Designing a minibinder against an Acer pentacotripeptide-repeat protein

The target is the pentacotripeptide-repeat region of PRORP domain-containing protein from Acer.

Target sequence: MTEKGLIPETNSYTSLIAGFSRIGEMKKAWKLFNEMQWRGCSPNAVTYTCVIDGFCKLQLMDIARSLVDEMNRNNITPDVVTYNTLMAWYQRLGDFEKAHNLFIEMKKSGILPDDIICRTLGLHAGENN

Starting minibinder: PNKKEREKLLTIRKEIFRAAAIAYFPEHPELKEAIEALDEAHKAMAAKPLEDAVDKILDIILQ

Modelled complex:
């Protein structure tokens, strides 16, 4: 049985990263995330989500967006919470183009945006459920 | 990781944190030295100095 991606070090890193991200220690979470990649331990969906969520909460949106792009490039789909968080913060910052592009990306991935986000984006056309 | 993968990772990390540092630069002018260190580390493809520059950027932005 091929166990690529079942390396115990990946699960250990992810647990620590999740813990640090949850308590807002994003410098420590980032150091571990970077270290695991240098050691050849590939981050999984949970790993990326923990780091992305932590940076979004700190309003470091360029970092969070770049990590979402990396996640998608590696064929790991971000969850609905990650997309909604990014869209909400882009709206607050007035970057409606980025928020709209995320909305389109989310729909193409089969993830349904919530009703509040649709109203905030002013989407009255093209939102057939 | 092989040499190409290492250089790609360094480039991605430089791009991510350089953009973040520029966005925060008006509020934190002390980021200038960290941005310069990041650029120099990337030019040399030196992993440890690049990680140190990223660490400094995060220290400033997260204070």
């Amino acid at each position: 049985m091929t166990e690529k991606g079942l390396i115990p070090e990946t699960n250990s890193y992810t647990s620590l990263i999740a813990g640090f991200s949850r308590i807002g220690e994003m410098k420590k979470a980032w150091k571990l995330f970077n270290e695991m990649q240098w050691r050849g331990c590939s981050p999984n969906a949970v790993t990326y989500t923990c780091v992305i969520d932590g940076f979004c909460k700190l309003q470091l949106m360029d970092i969070a967006r770049s990590l979402v792009d990396e996640m998608n490039r590696n064929n790991i789909t971000p969850d609905v919470v990650t997309y909604n968080t990014l869209m909400a913060w882009y709206q607050r910052l007035g970057d409606f183009e980025k928020a709209h592009n995320l909305f389109i990306e989310m729909k193409k991935s089969g993830i349904l945006p919530d009703d509040i986000i649709c109203r905030t984006l002013g989407l009255h056309a093209g939102e057939n459920n | 990781p092989n040499k190409k993968e290492r250089e790609k990772l360094l480039t991605i990390r430089k791009e991510i944190f350089r953009a973040a540092a520029i966005a925060y630069f008006p509020e934190h002018p002390e980021l200038k030295e960290a941005i310069e260190a990041l650029d120099e580390a990337h030019k040399a493809m030196a992993a440890k100095p690049l990680e140190d520059a990223v660490d400094k950027i995060l220290d400033i932005i997260l204070q």

Every structure and outcome here reflects a computed view of the interface, not a laboratory measurement.

The first trial, Y24R on the binder's helix 1, is predicted to be strongly beneficial. Tyr24 rests against target Leu60, whereas the arginine forms a salt bridge with target Asp62, so charge pairing is a plausible source of the gain. Further along the helix, binder Lys8, Ile12 and Glu15 also pick up contacts with target Arg73. This design becomes the parent, the running best on which new changes are made and judged.

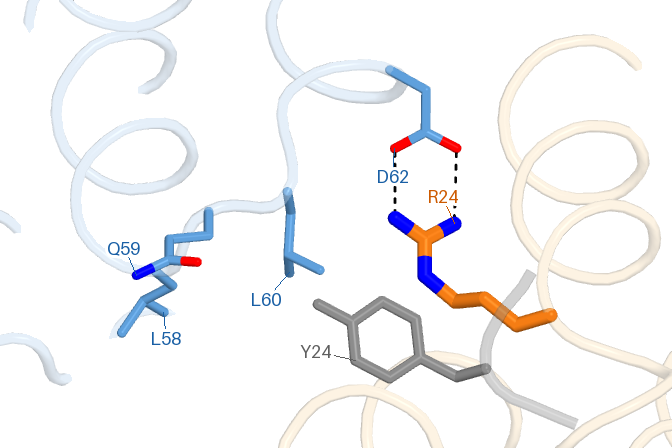
Y24R, with the old side chain in gray, the new one in orange, and target Leu58, Gln59, Leu60 and Asp62 in blue. Here and below, any dashes link polar atoms that lie close in one sampled model; the text goes by what most predictions agree on, which may be fewer bonds.

Trial 2 makes V54I on helix 3, and the prediction is strongly deleterious. Val54 only grazes target Trp30, while isoleucine sits firmly against it. However, binder Pro1, Lys8 and Ile12 lose contacts, suggesting that the extra methyl group shifts the binder's seating. The parent stays.

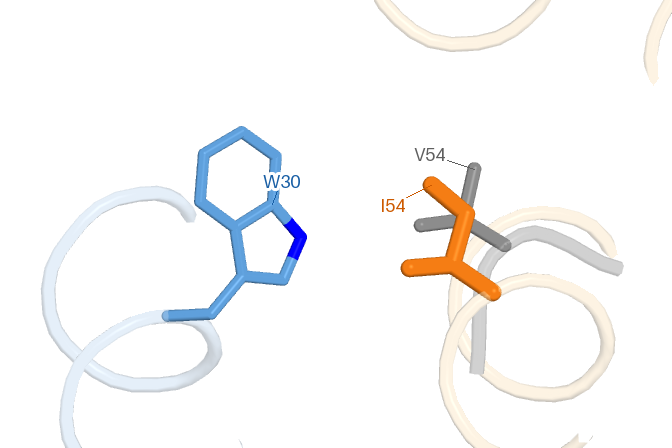
V54I beside target Trp30.

In trial 3, P1G/K8R/R24V is predicted to be strongly deleterious. The original residues meet target Trp38, Arg73 and Asp62, respectively, and none of their replacements holds a steady contact. Valine cannot form the salt bridge, but the three changes cannot be judged separately.

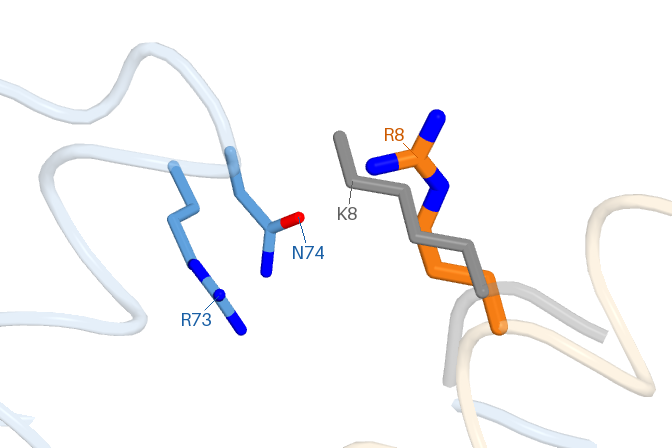
K8R with target Arg73 and Asn74.

Trial 4, L58V on helix 3, also comes out as strongly deleterious. Binder Leu58 lies against target Lys27, Trp30 and Phe55, whereas the shorter valine just brushes Trp30. This largely aromatic patch seems to need leucine's reach.

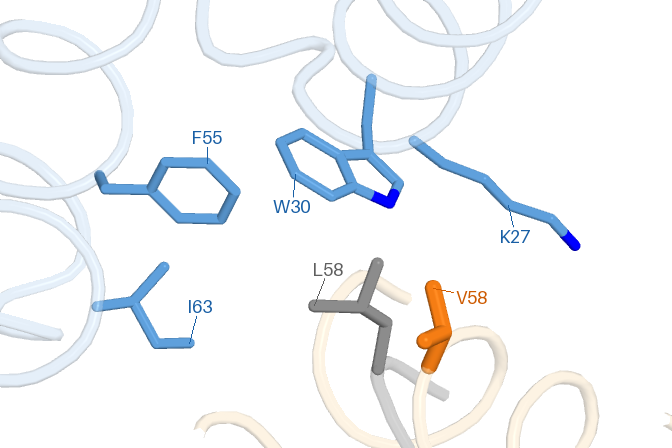
L58V among target Lys27, Trp30, Phe55 and Ile63.

For trial 5, A23Y on helix 1, the predicted effect is strongly deleterious. Alanine has only marginal contact with target Asp62, and tyrosine merely skims Asp62 and Lys98. Binder Leu58 loses its contact with target Lys27, but other contacts appear, leaving the size of the penalty unexplained.

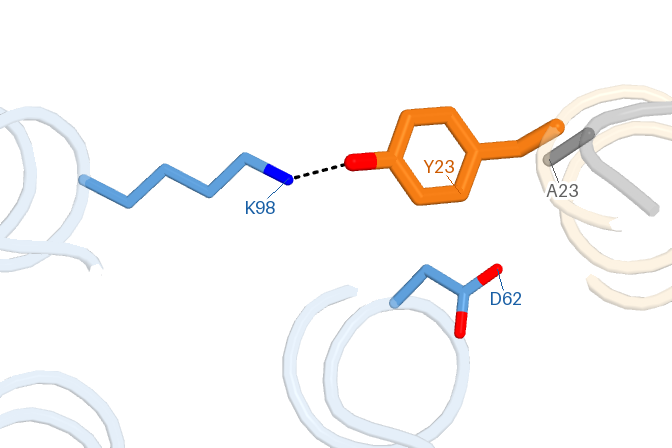
A23Y near target Asp62 and Lys98.

Trial 6 combines A20V/E51I/I61M and is predicted to be strongly deleterious. In the parent, Ala20 sits against target Ile63, Glu51 hydrogen-bonds to target Trp38, and Ile61 meets target Leu60. The variant cannot be placed reliably on the target, so crowding at position 20 and loss of a polar partner at 51 are only possible causes.

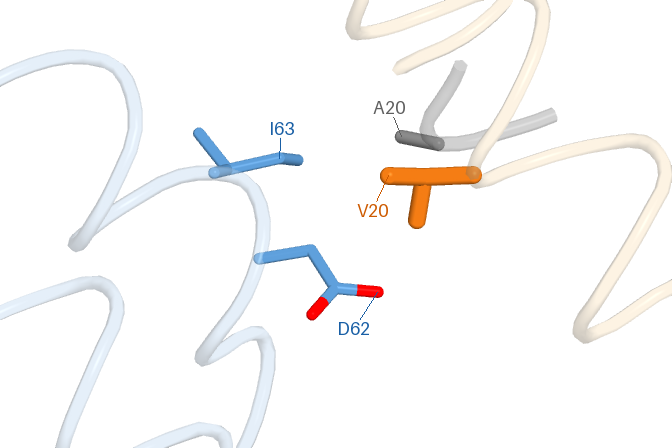
A20V with target Asp62 and Ile63.

R6P/F17L/L58F, trial 7, is strongly deleterious in the prediction. Arg6 lies against target Trp38, while proline, which tends to disrupt helices, only brushes target Gln37. Leu17 retains just a trace of Phe17's contacts with target Trp30 and Ile63, though Phe58 keeps its predecessor's partners. Contacts with Trp38 are reshuffled, suggesting that helix 1 has moved.

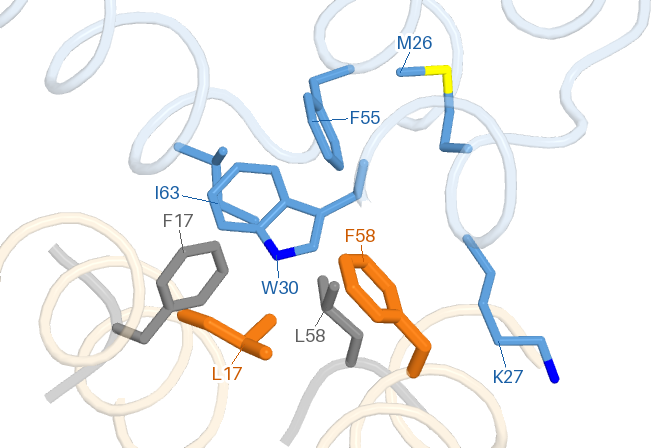
L58F and F17L with target Met26, Lys27, Trp30, Phe55 and Ile63.

Trial 8, P1S/K8E/L58F, is likewise predicted to be strongly deleterious. Ser1 gives up proline's contact with target Trp38, and Glu8 loses lysine's hydrogen bond to the backbone of target Arg73. Phe58 adds target Met26 to the existing partners. Both designs containing L58F fare poorly, but neither isolates it.

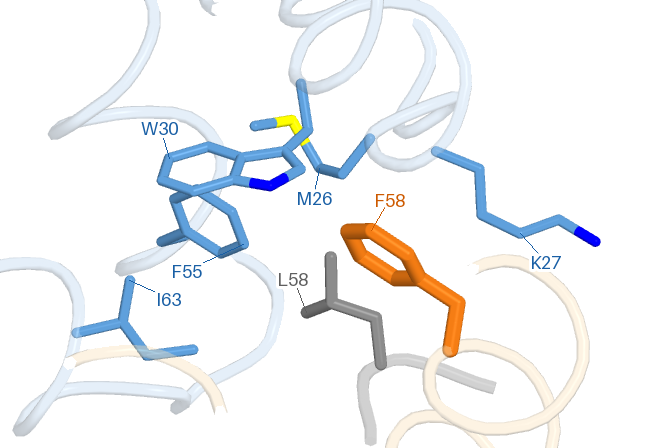
L58F among target Met26, Lys27, Trp30, Phe55 and Ile63.

In trial 9, L9I/F17S/E51L gives a strongly deleterious prediction. The parent's Leu9 contacts target Gln37 and Trp38, its Phe17 covers Trp30 and Ile63, and its Glu51 bonds to Trp38. No dependable arrangement emerges for the variant. Trading a large ring for small, polar serine could remove important hydrophobic contact, though the other changes may matter too.

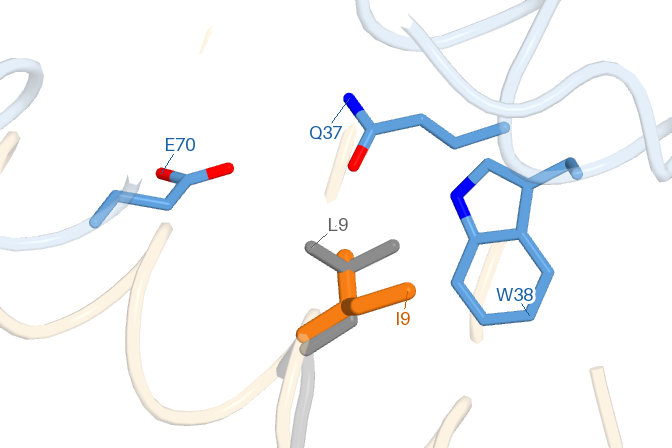
L9I with target Gln37, Trp38 and Glu70.

Trial 10, R13V/A34P/E40R, is predicted to be beneficial. On helix 1, Arg13 lies against target Trp30 and Phe33, hydrogen-bonds to Asn34 and Gln37, and pairs with Glu70. Valine keeps only Trp30. Binder positions 34 and 40, on helix 2, have no steady target contact before or after. Binder Ile16 and Asp59 gain packing with target Ile63 and Lys27, while contacts with target Arg73 are lost. The contacts do not readily explain the improvement, and all three changes pass into the new parent.

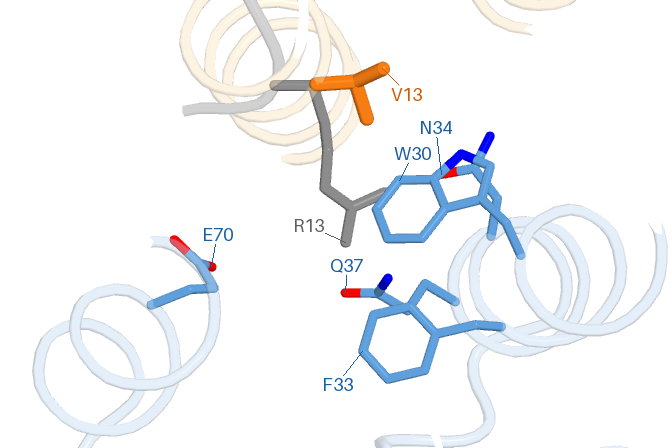
R13V with target Trp30, Phe33, Asn34, Gln37 and Glu70.

Trial 11 makes V13R/I61L/L62I, with a neutral predicted effect. Arg13 recovers its polar links to target Asn34, Gln37 and Glu70. On helix 3, Leu61 still meets target Leu60, while Ile62 keeps target Leu58 but loses Leu60. Either these effects offset each other, or the choice between valine and arginine matters little. The parent is kept.

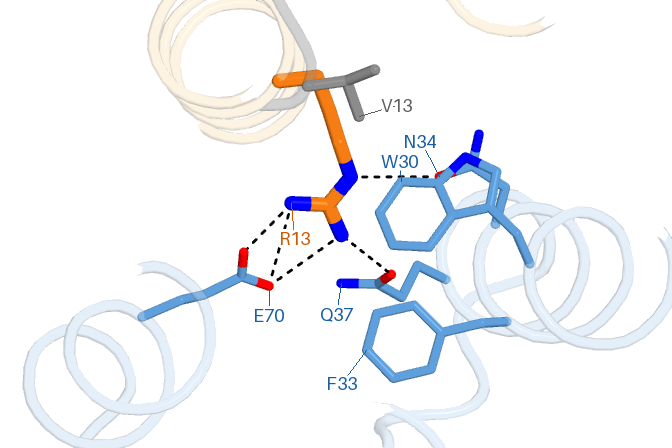
V13R with target Trp30, Phe33, Asn34, Gln37 and Glu70.

R6Q/R24Y/D59E, trial 12, is predicted to be deleterious. Gln6 preserves the contact with target Trp38, but Tyr24 exchanges the salt bridge to target Asp62 for contact with Leu60. Glu59 hardly engages target Lys27, with which Asp59 pairs. Losing these charge pairs is a likely cause, consistent with the first trial.

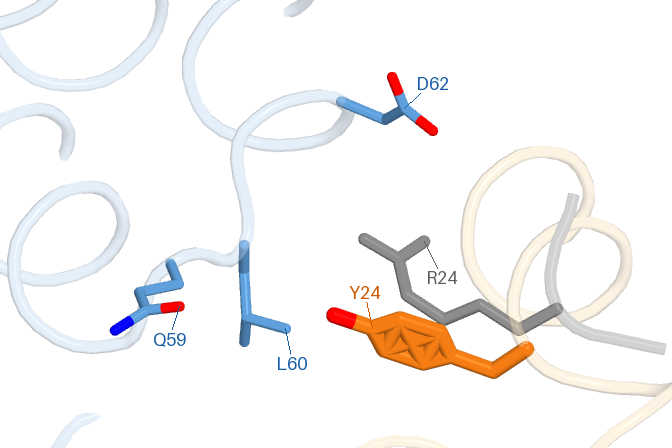
R24Y near target Gln59, Leu60 and Asp62.

For trial 13, I12N/F17V/A20Q, the prediction is strongly deleterious. In the parent, these helix 1 positions touch target Glu70, Trp30 and Ile63. The variant's placement is too uncertain to read contacts from, but adding polar groups while shrinking Phe17 plausibly spoils a hydrophobic face.

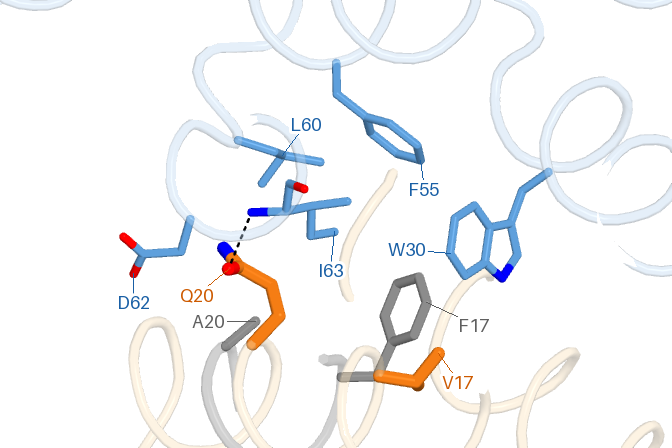
A20Q and F17V with target Trp30, Phe55, Leu60, Asp62 and Ile63.

Trial 14, M45G in a binder loop, is predicted to be neutral. Neither residue has a lasting contact with the target, which probably explains why removing the side chain is tolerated. The change is not carried forward.

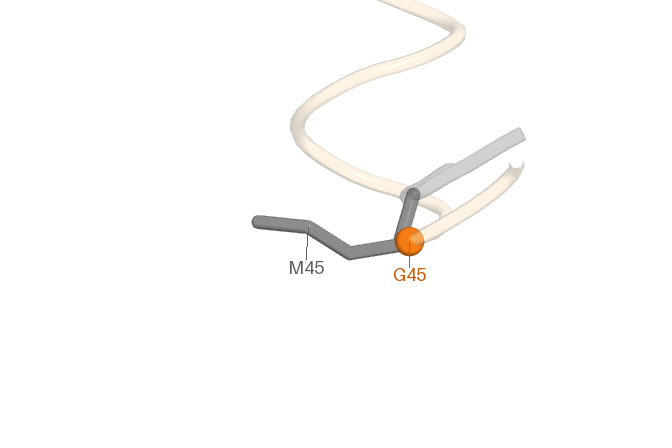
M45G, with no target residue near enough to draw.

D55E on helix 3, trial 15, also comes out neutral. Asp55 rests on target Lys27 and forms a salt bridge with Lys31, whereas glutamate only grazes Lys31. That bridge appears dispensable, at least while the negative charge remains. The parent retains Asp55.

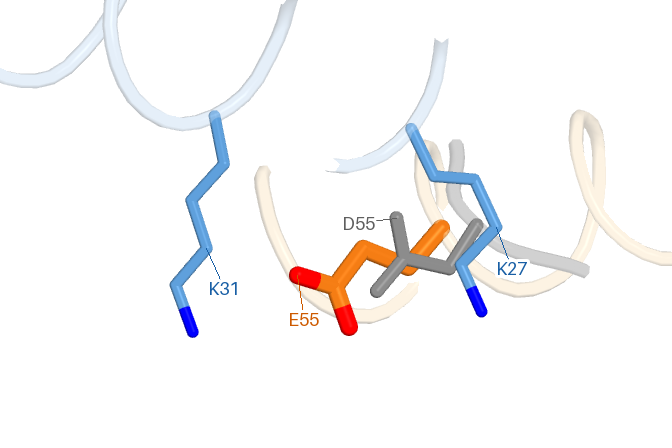
D55E beside target Lys27 and Lys31.

Trial 16, R24K/E51K/L62A, is predicted to be strongly deleterious. Lys24 keeps the positive charge but not the bridge to target Asp62. Lys51 loses the hydrogen bond that Glu51 makes to target Asn34 in this parent, and Ala62 scarcely reaches target Leu58 and Leu60, both of which leucine covers. Any of these losses could contribute.

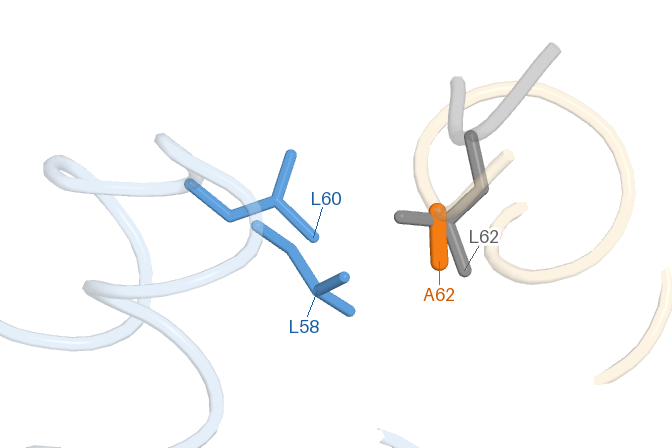
L62A beside target Leu58 and Leu60.

In trial 17, I16V/F17L/D59E has a strongly deleterious predicted effect. The parent's Ile16 meets target Ile63 and Ser66, its Phe17 meets Trp30 and Ile63, and its Asp59 pairs with Lys27. Although each change is conservative, no trustworthy complex results. Shrinking neighbouring hydrophobic residues together may leave the interface underfilled.

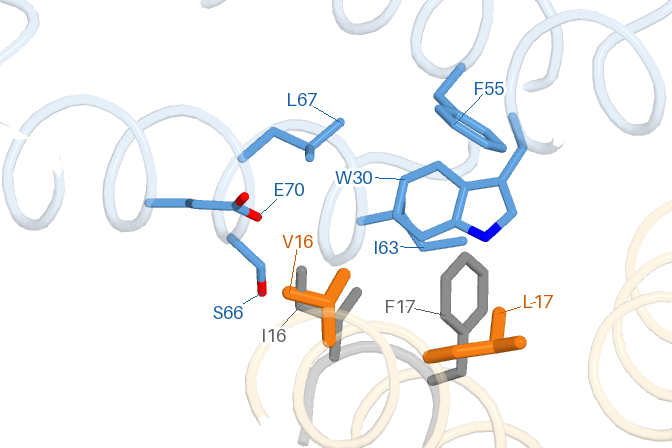
I16V and F17L with target Trp30, Phe55, Ile63, Ser66, Leu67 and Glu70.

The best design overall comes from trial 10. It carries R13V/Y24R/A34P/E40R, which together are predicted to be strongly beneficial relative to the start, and its interface is modelled with confidence.

Final sequence: PNKKEREKLLTIVKEIFRAAAIARFPEHPELKEPIEALDRAHKAMAAKPLEDAVDKILDIILQ

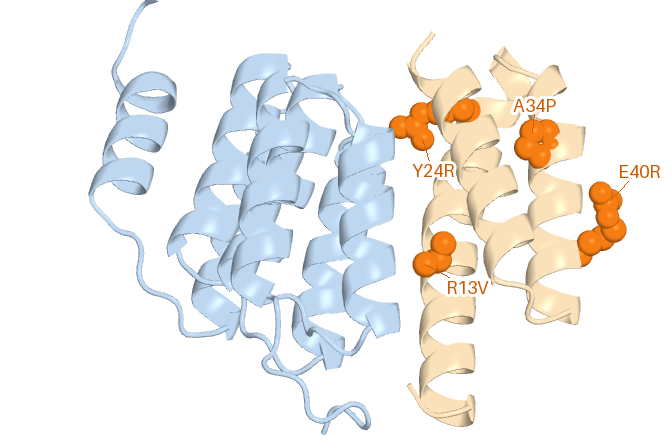
The final complex, with the target in pale blue, the binder in pale orange, and side chains that differ from the start as orange spheres.

The predictions favor a closely fitted hydrophobic face built from helices 1 and 3. Binder Ile16, Phe17 and the small Ala20 cover the region around target Trp30 and Ile63, while binder Ile61 and Leu62 cover target Leu60 and Leu58. Every design that replaces Phe17 fares much worse, although always alongside other changes. Single changes give firmer guidance: keep leucine over valine at binder position 58, valine over isoleucine at 54, and alanine over tyrosine at 23.

Around that face, the clearest predicted preference is arginine at binder position 24, opposite target Asp62. Combined changes give weaker support for keeping binder Glu51 near target Asn34, binder Asp59 beside target Lys27, and binder Pro1, Arg6 and Leu9 around target Trp38. Binder positions 45 and 55, and perhaps 13, look more forgiving. The predictions discourage shrinking the hydrophobic face, making it polar, or adding bulk simply to gain another contact.